# Editing a nanobody against a CHC2-type zinc finger protein

The target was a zinc finger CHC2-type domain-containing protein from Desulfobacterales, possibly a single domain of it.

Target sequence: MSHYSSALLRSLRNQIPIEKVITHMNMEIKPGGKWLRFRCPLCHNCNTATNSKTNLARCFNCKMNFNPIDMVMAVGNVCFTEAVEFLMQHLQVS

Starting nanobody, numbered sequentially along the chain: QVQLQESGGGLVQPGGSLRLSCAASGTIISLSPMGWYRQAPGKERELVASIMFSGDTDYAESVEGRFTISRDNVKNTLYLQMNSLKPEDTAMYYCRDHRTNSWGQGTQVTVSS

Predicted structure:
Amino acid sequence: MSHYSSALLRSLRNQIPIEKVITHMNMEIKPGGKWLRFRCPLCHNCNTATNSKTNLARCFNCKMNFNPIDMVMAVGNVCFTEAVEFLMQHLQVS
Amino acid sequence: QVQLQESGGGLVQPGGSLRLSCAASGTIISLSPMGWYRQAPGKERELVASIMFSGDTDYAESVEGRFTISRDNVKNTLYLQMNSLKPEDTAMYYCRDHRTNSWGQGTQVTVSS
């Protein structure tokens, strides 16, 4: 069983922009404005927005916050290990 | 079939502590965003605490610093540790599996002076 270092996991959560994850996963984004708006992978309401200061996506309907790992798990319907490997392979040069 | 069974509620004095449990079957809680909700008489059901896929947690402002959500993936059980309880925490408490949109039947918490 692979053991990921705390430093690696912090890097994946904090240094991969959540907006890049959303774009890479080809999520539908509402046009216009200062904020990206897109469909929540859990409740499907189109009122999810990103915050670059926290590096989280928040659904204002179901009140869930997604870091980059959470987002890959939710959209890809994959486990933690698969999400970490996806982020390393596609969005971070290892 | 998803089943969520809350327990651990009861009567407690202000300043006391309780630990709520939500035993899950028919779902794997480590693969679901989970939440604790509460509903006081005459009020709407509100989210109190949540835990995401990765283990990140979030809390309602009214309980932050006093309540802690956690889970035991081996026992497939969600917990809510409630400390420094106040009369305004009196409510029926429910666990929710956000992947399946499933709810438990609730456990009553009463904080009496």

Every structure and binding effect described here was predicted by computation, and none was measured.

## CDR1 and CDR2 at the target's L42, M64 and D70

Step 1 was P33D/S50D. The binder's P33, in CDR1, rested on target L42, and its S50, in CDR2, on target M64. Predicted affinity diminished versus the parent sequence, here the starting nanobody. No reliable pose emerged, plausibly because carboxylates are costly to bury against nonpolar side chains.

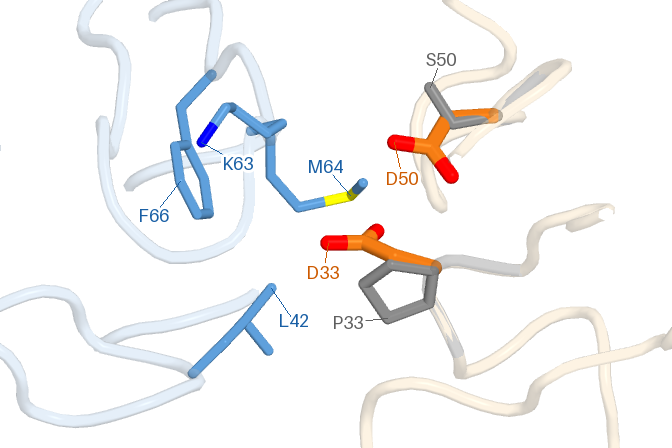
P33D/S50D overlaid on the parent's pose near target L42, M64 and F66, with old side chains gray, new ones orange and target residues blue. These views use one predicted model apiece and draw its polar contacts as dashes; some don't hold up in repeat predictions, and the text doesn't count them.

Step 2, S54I, replaced a CDR2 serine that hydrogen-bonded to target N67 and D70, with a backbone bond to D70 as well. With S54I in place, predicted binding fell, and the binder could not be placed confidently. Isoleucine lacks the hydroxyl and adds branched bulk, both likely handicaps in this polar spot.

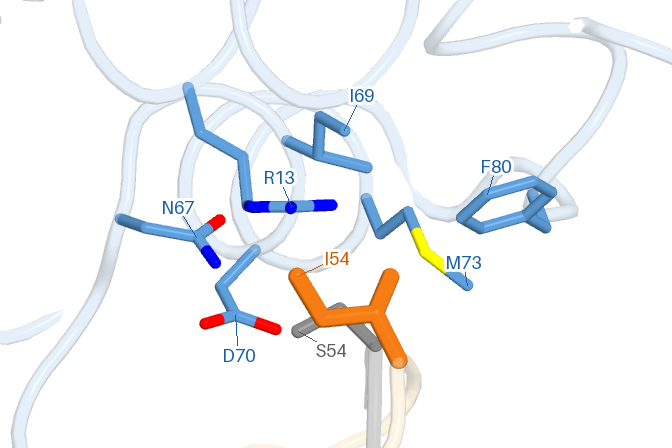
S54I overlaid on the parent's pose, with target N67, I69, D70 and F80.

Step 3, S50K/F53K, changed the serine on target M64 and the CDR2 phenylalanine lying against target L42, D70, M73 and A74. The variant was predicted to be a worse binder than the parent sequence, and its pose was uncertain. D70 might seem to invite a lysine, but the other neighbours are nonpolar and probably suit charge poorly.

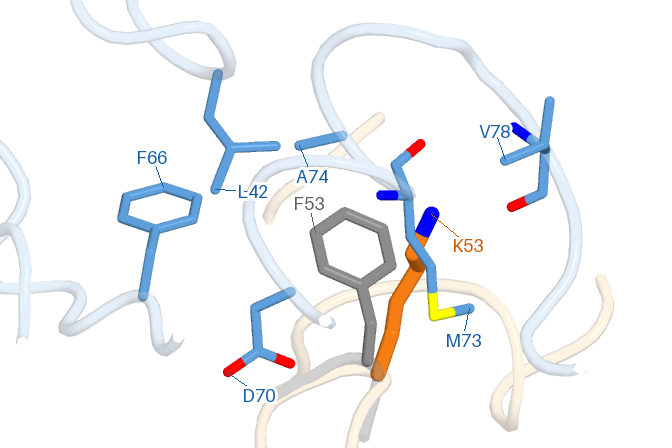
F53K overlaid on the parent's pose, among target L42, D70, M73 and A74.

## CDR3 and the polar contacts of CDR2

Step 4, S54N/H98R, altered the binder's link to target N67 and D70 along with a CDR3 histidine that leaned on target M64. The modelled association seemed to deteriorate, leaving no dependable pose. Asparagine can hydrogen-bond but may be too long here, though the arginine could equally have been responsible.

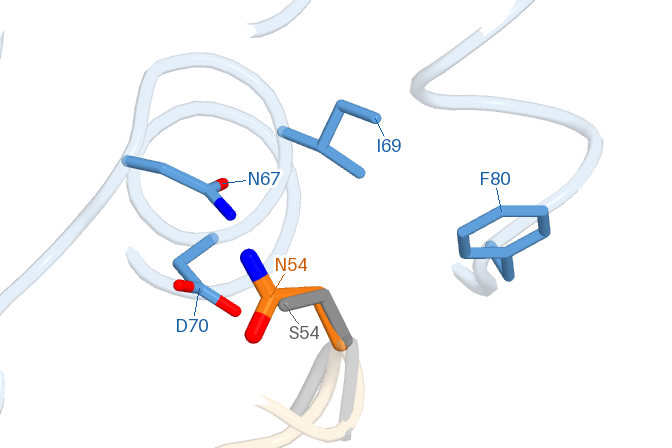
S54N overlaid on the parent's pose, beside target N67, I69, D70 and F80.

Step 5, S54G/R99Y, removed the same serine's side chain and replaced a CDR3 arginine that had no steady target contact. Swapping these in left a weaker predicted binder with no settled placement. Losing the hydroxyl was the likelier cause, although the tyrosine was never tested alone.

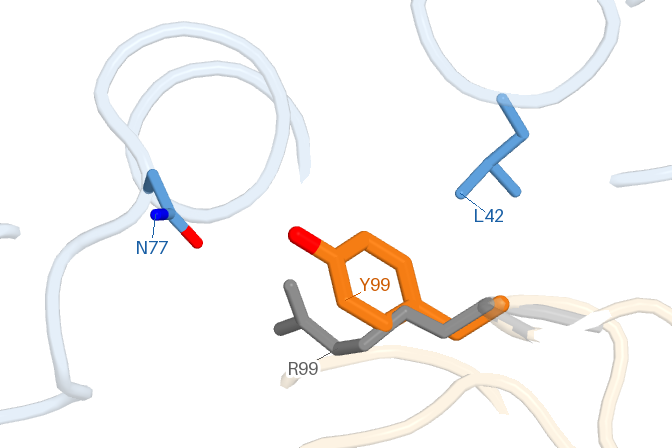
R99Y overlaid on the parent's pose, near target L42 and N77.

## CDR2 against the target's strand and helix

Step 6, S50G/F53V, shrank the binder residues touching target M64 and the patch around target L42, M73 and A74. Predicted affinity dropped below that of the parent sequence, and the model found no convincing pose. Valine probably covers too little of that patch, while glycine may have loosened the binder's strand.

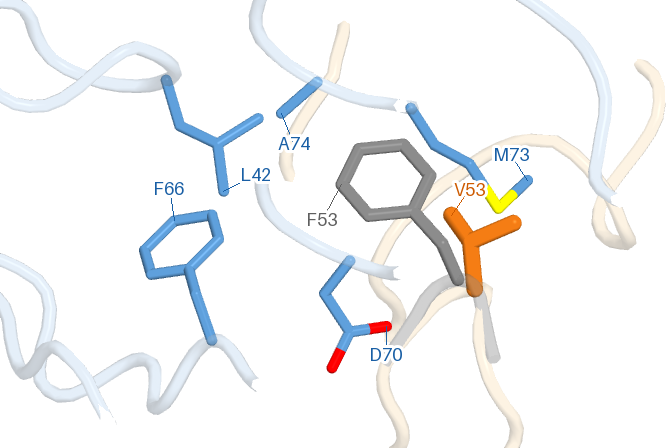
F53V overlaid on the parent's pose, with target L42, F66, M73 and A74.

Step 7 was M52P/F53Y. The binder's M52 lay across target M64, N65, F66 and D70, next to F53 on its nonpolar patch. With both edits in place, computed binding fell and the pose was unresolved. Proline may have distorted CDR2, or the tyrosine hydroxyl may have fitted badly.

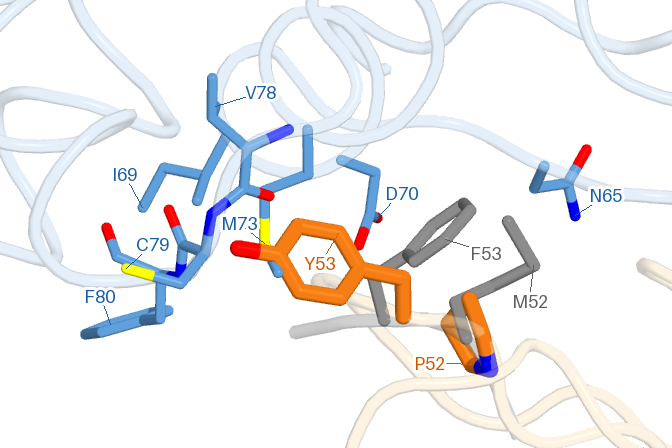
M52P/F53Y overlaid on the parent's pose, near target N65, D70, M73 and F80.

Step 8, M52L, changed only that methionine on the target's M64 to F66 strand. The variant was modelled as a poorer binder than the parent sequence, without a trustworthy pose. Leucine is also hydrophobic, so shape probably mattered: an unbranched, flexible methionine can settle where a branched side chain cannot.

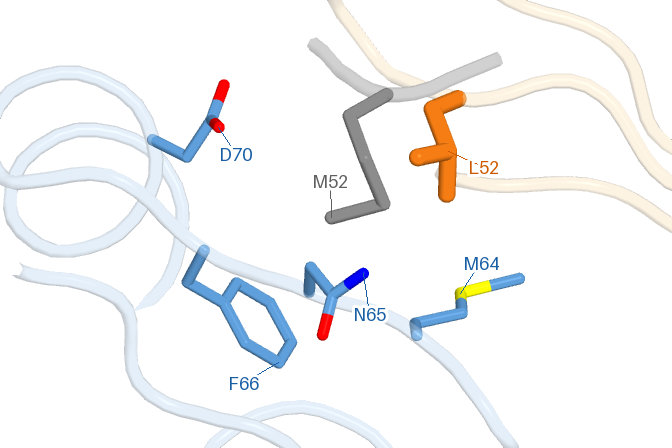
M52L with target M64, N65, F66 and D70.

## The rim around the target's N67, D70 and R58

Step 9 was P33I/D56Y. The binder's P33 touched target L42, while its D56, in CDR2, hydrogen-bonded to target N67 and sat near the like-charged target D70. The predicted association seemed to weaken, and no clear pose formed. Both replacements were larger, so crowding at either site was a possible cause.

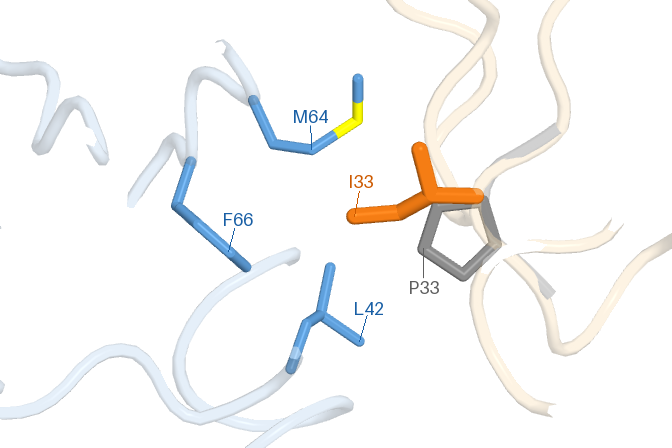
P33I overlaid on the parent's pose, near target L42, M64 and F66.

Step 10, I28T/D56S, paired a CDR1 isoleucine that made no steady contact with that same aspartate beside target N67 and D70. Swapping these in gave a stronger predicted binder, which became the parent sequence. The binder's S56 hydrogen-bonded to D70 rather than N67, its S54 gained packing on target F80, and T28 stayed off the target. Trading charge repulsion for a hydrogen bond was the likely benefit, though neither edit was tried alone.

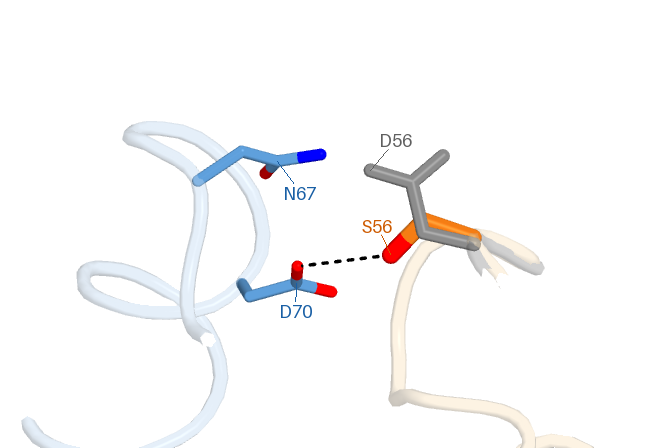
D56S with target N67 and D70.

Step 11 was S32N/D58N. The binder's S32, in CDR1, had no lasting contact, whereas its D58, in CDR2, formed a salt bridge with target R58 and a hydrogen bond to target N65. Predicted affinity diminished versus the new parent sequence, and the placement was unreliable. Neutralizing D58 may have cost those interactions, but an effect of N32 on CDR1 could not be excluded.

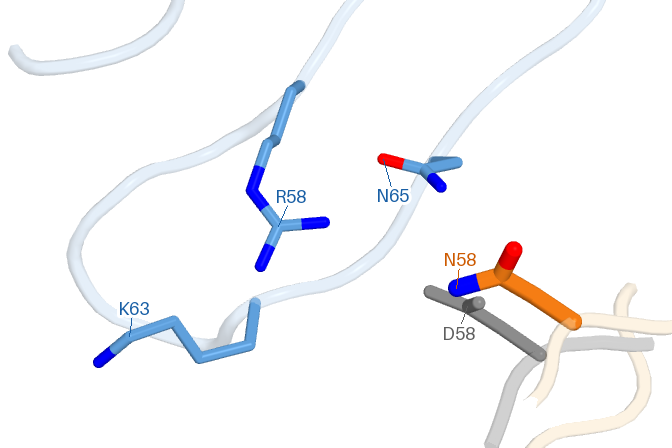
D58N with target R58, K63 and N65.

## The tip of CDR2 on the target's D70 helix

Step 12 was F53L/S54G. In this parent, the binder's F53 covered target L42, D70, M73 and A74. Its S54 hydrogen-bonded to target N67 and D70 and touched I69 and F80, and both residues made backbone bonds to D70. With the pair in place, predicted binding fell sharply and no credible pose remained. Trimming adjacent anchors probably removed too much packing and polar contact at once.

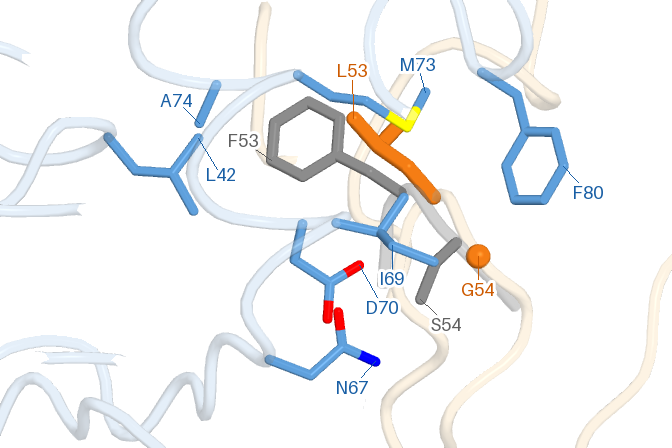
F53L/S54G overlaid on the parent's pose, with target L42, N67, D70, M73 and F80.

Step 13, S54D/D58N, changed the binder's partner for target N67 and D70 and its partner for target R58 and N65. The variant was predicted to bind far worse than the parent sequence, and its pose was in doubt. An aspartate facing D70 would be expected to repel it, perhaps compounding the effect of D58N.

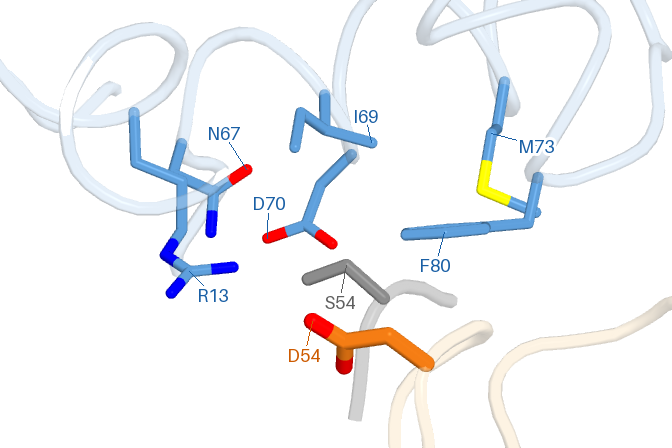
S54D with target R13, N67, D70 and F80.

Step 14 made F53L alone, replacing the ring on target L42, D70, M73 and A74. The modelled association seemed to deteriorate. Leucine kept M73 and A74 but lost L42 and D70, including the backbone bond, and the salt bridge from binder D58 to target R58 also disappeared. The ring's breadth apparently mattered beyond its hydrophobicity. This loss was smaller than in step 12, suggesting that S54G had carried its own cost.

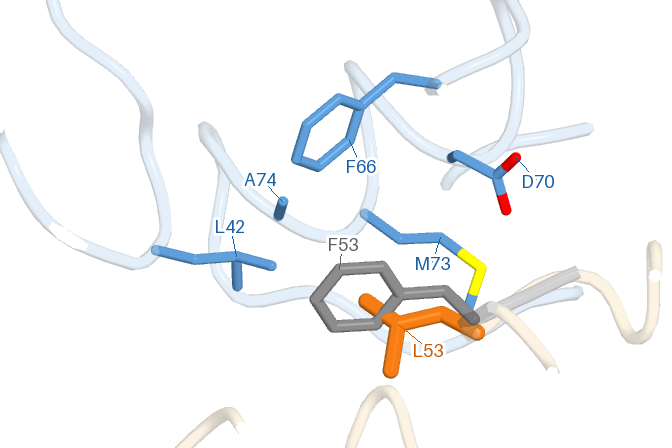
F53L with target L42, F66, D70, M73 and A74.

Step 15, F53L/S54D, again changed both binder residues gripping the target's D70 helix. Swapping them in left a much weaker predicted binder that could not be positioned reliably. Since F53L alone had done less harm, the aspartate appeared to add to the damage, probably by repelling D70.

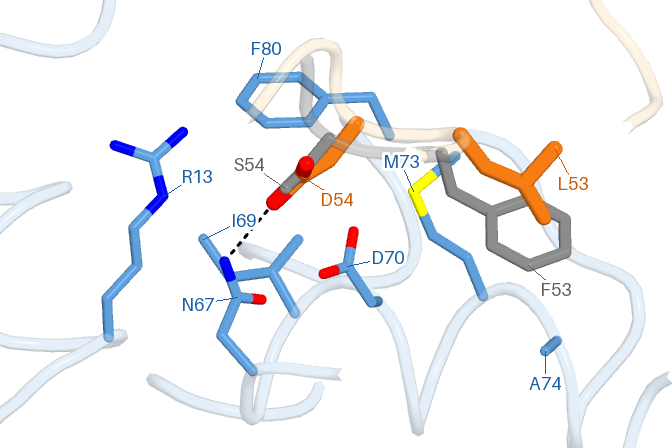
F53L/S54D with target N67, D70, M73 and A74.

## The nonpolar surface around the target's L42 and M64

Step 16, M52Y/F53Y, replaced the methionine on target M64, N65 and F66 and the phenylalanine beside target L42 and M73. Predicted affinity dropped far below that of the parent sequence, with no firm pose. A rigid ring at 52 or a buried hydroxyl at 53 could each explain that.

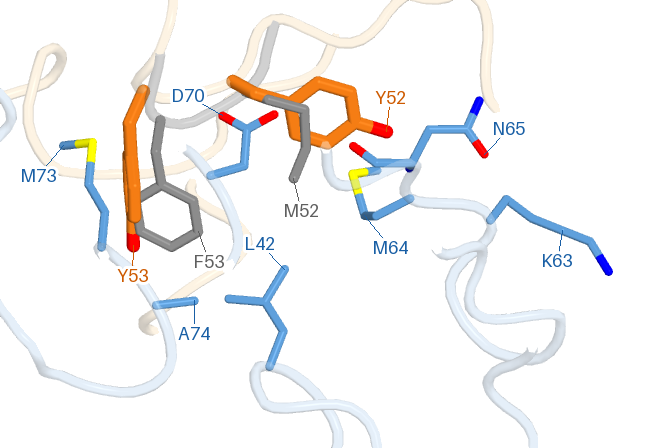
M52Y/F53Y overlaid on the parent's pose, near target L42, M64, N65 and M73.

Step 17, P33A, replaced the CDR1 proline resting on target L42. With P33A in place, predicted binding rose greatly, and this variant became the parent sequence. A33 only grazed target L42 and M64, but the binder's L31 gained packing on target C79 and its H98 on L42. A smaller, less constrained residue may have let the loops settle against the target, consistent with the losses in variants carrying the bulkier D33 or I33. The gain came despite losing the salt bridge between binder D58 and target R58, so that bridge looked dispensable.

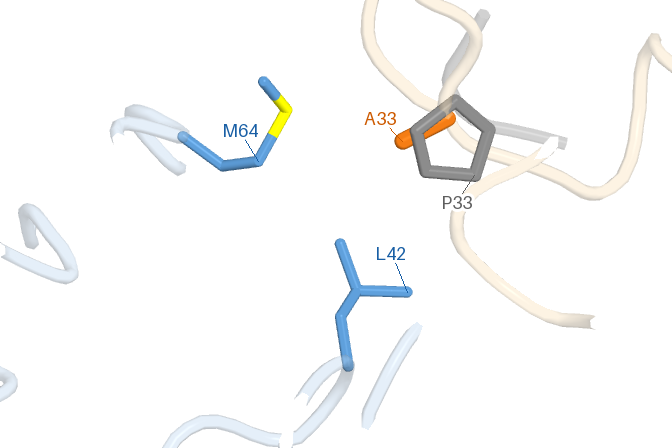
P33A with target L42 and M64.

Step 18 repeated F53L/S54G on this parent, where the binder's F53 also reached target F66 and its S54 still bonded to target N67 and D70. The variant was predicted to be a far worse binder than the parent sequence, and lacked a believable pose. The alanine at 33 apparently could not compensate for weakening the CDR2 tip.

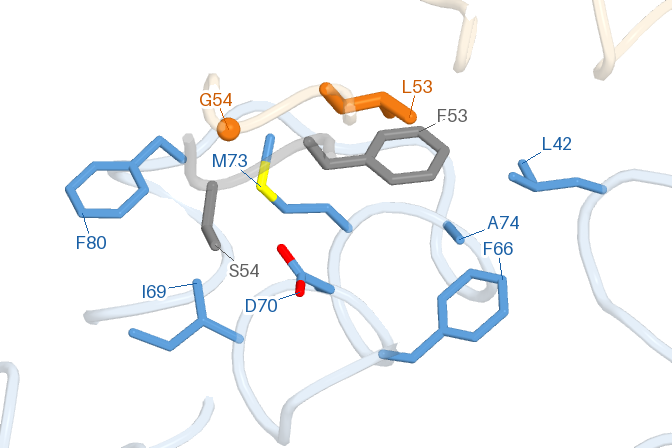
F53L/S54G with target L42, F66, D70, M73 and F80.

## The interface as a whole

The best design carried I28T/P33A/D56S. It was predicted to bind far better than the starting nanobody, with a moderately confident interface.

Final sequence: QVQLQESGGGLVQPGGSLRLSCAASGTTISLSAMGWYRQAPGKERELVASIMFSGSTDYAESVEGRFTISRDNVKNTLYLQMNSLKPEDTAMYYCRDHRTNSWGQGTQVTVSS

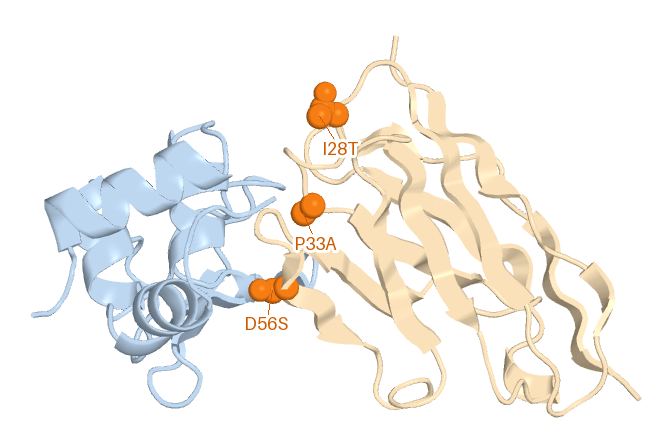
The whole final complex, with the target pale blue, the binder pale orange and side chains that differ from the start as orange spheres.

The predictions favored a binder anchored by M52, F53 and S54, each of which lost predicted affinity when edited alone. Position 52 suited a flexible hydrophobic chain on target M64 and F66. Position 53 suited a phenyl ring spanning target L42, F66, D70, M73 and A74. Position 54 suited a small hydroxyl side chain bonding to target N67 and D70.

Around that core, the models preferred alanine at binder position 33 and, less certainly, a small neutral residue at 56, although S56 showed no steady contact in the final model. Binder L47, S50 and H98 shared target M64, with H98 also on L42. Binder L31 touched target C79, while binder D58 and R99 hydrogen-bonded to target N65 and N77, respectively.

The predictions disfavored branching at 52, a smaller side chain at 53 and every replacement tried at 54. Paired edits also argued, more tentatively, against bulk at 33, charge against the target's L42 and M64 surface, and acidic residues facing its D70.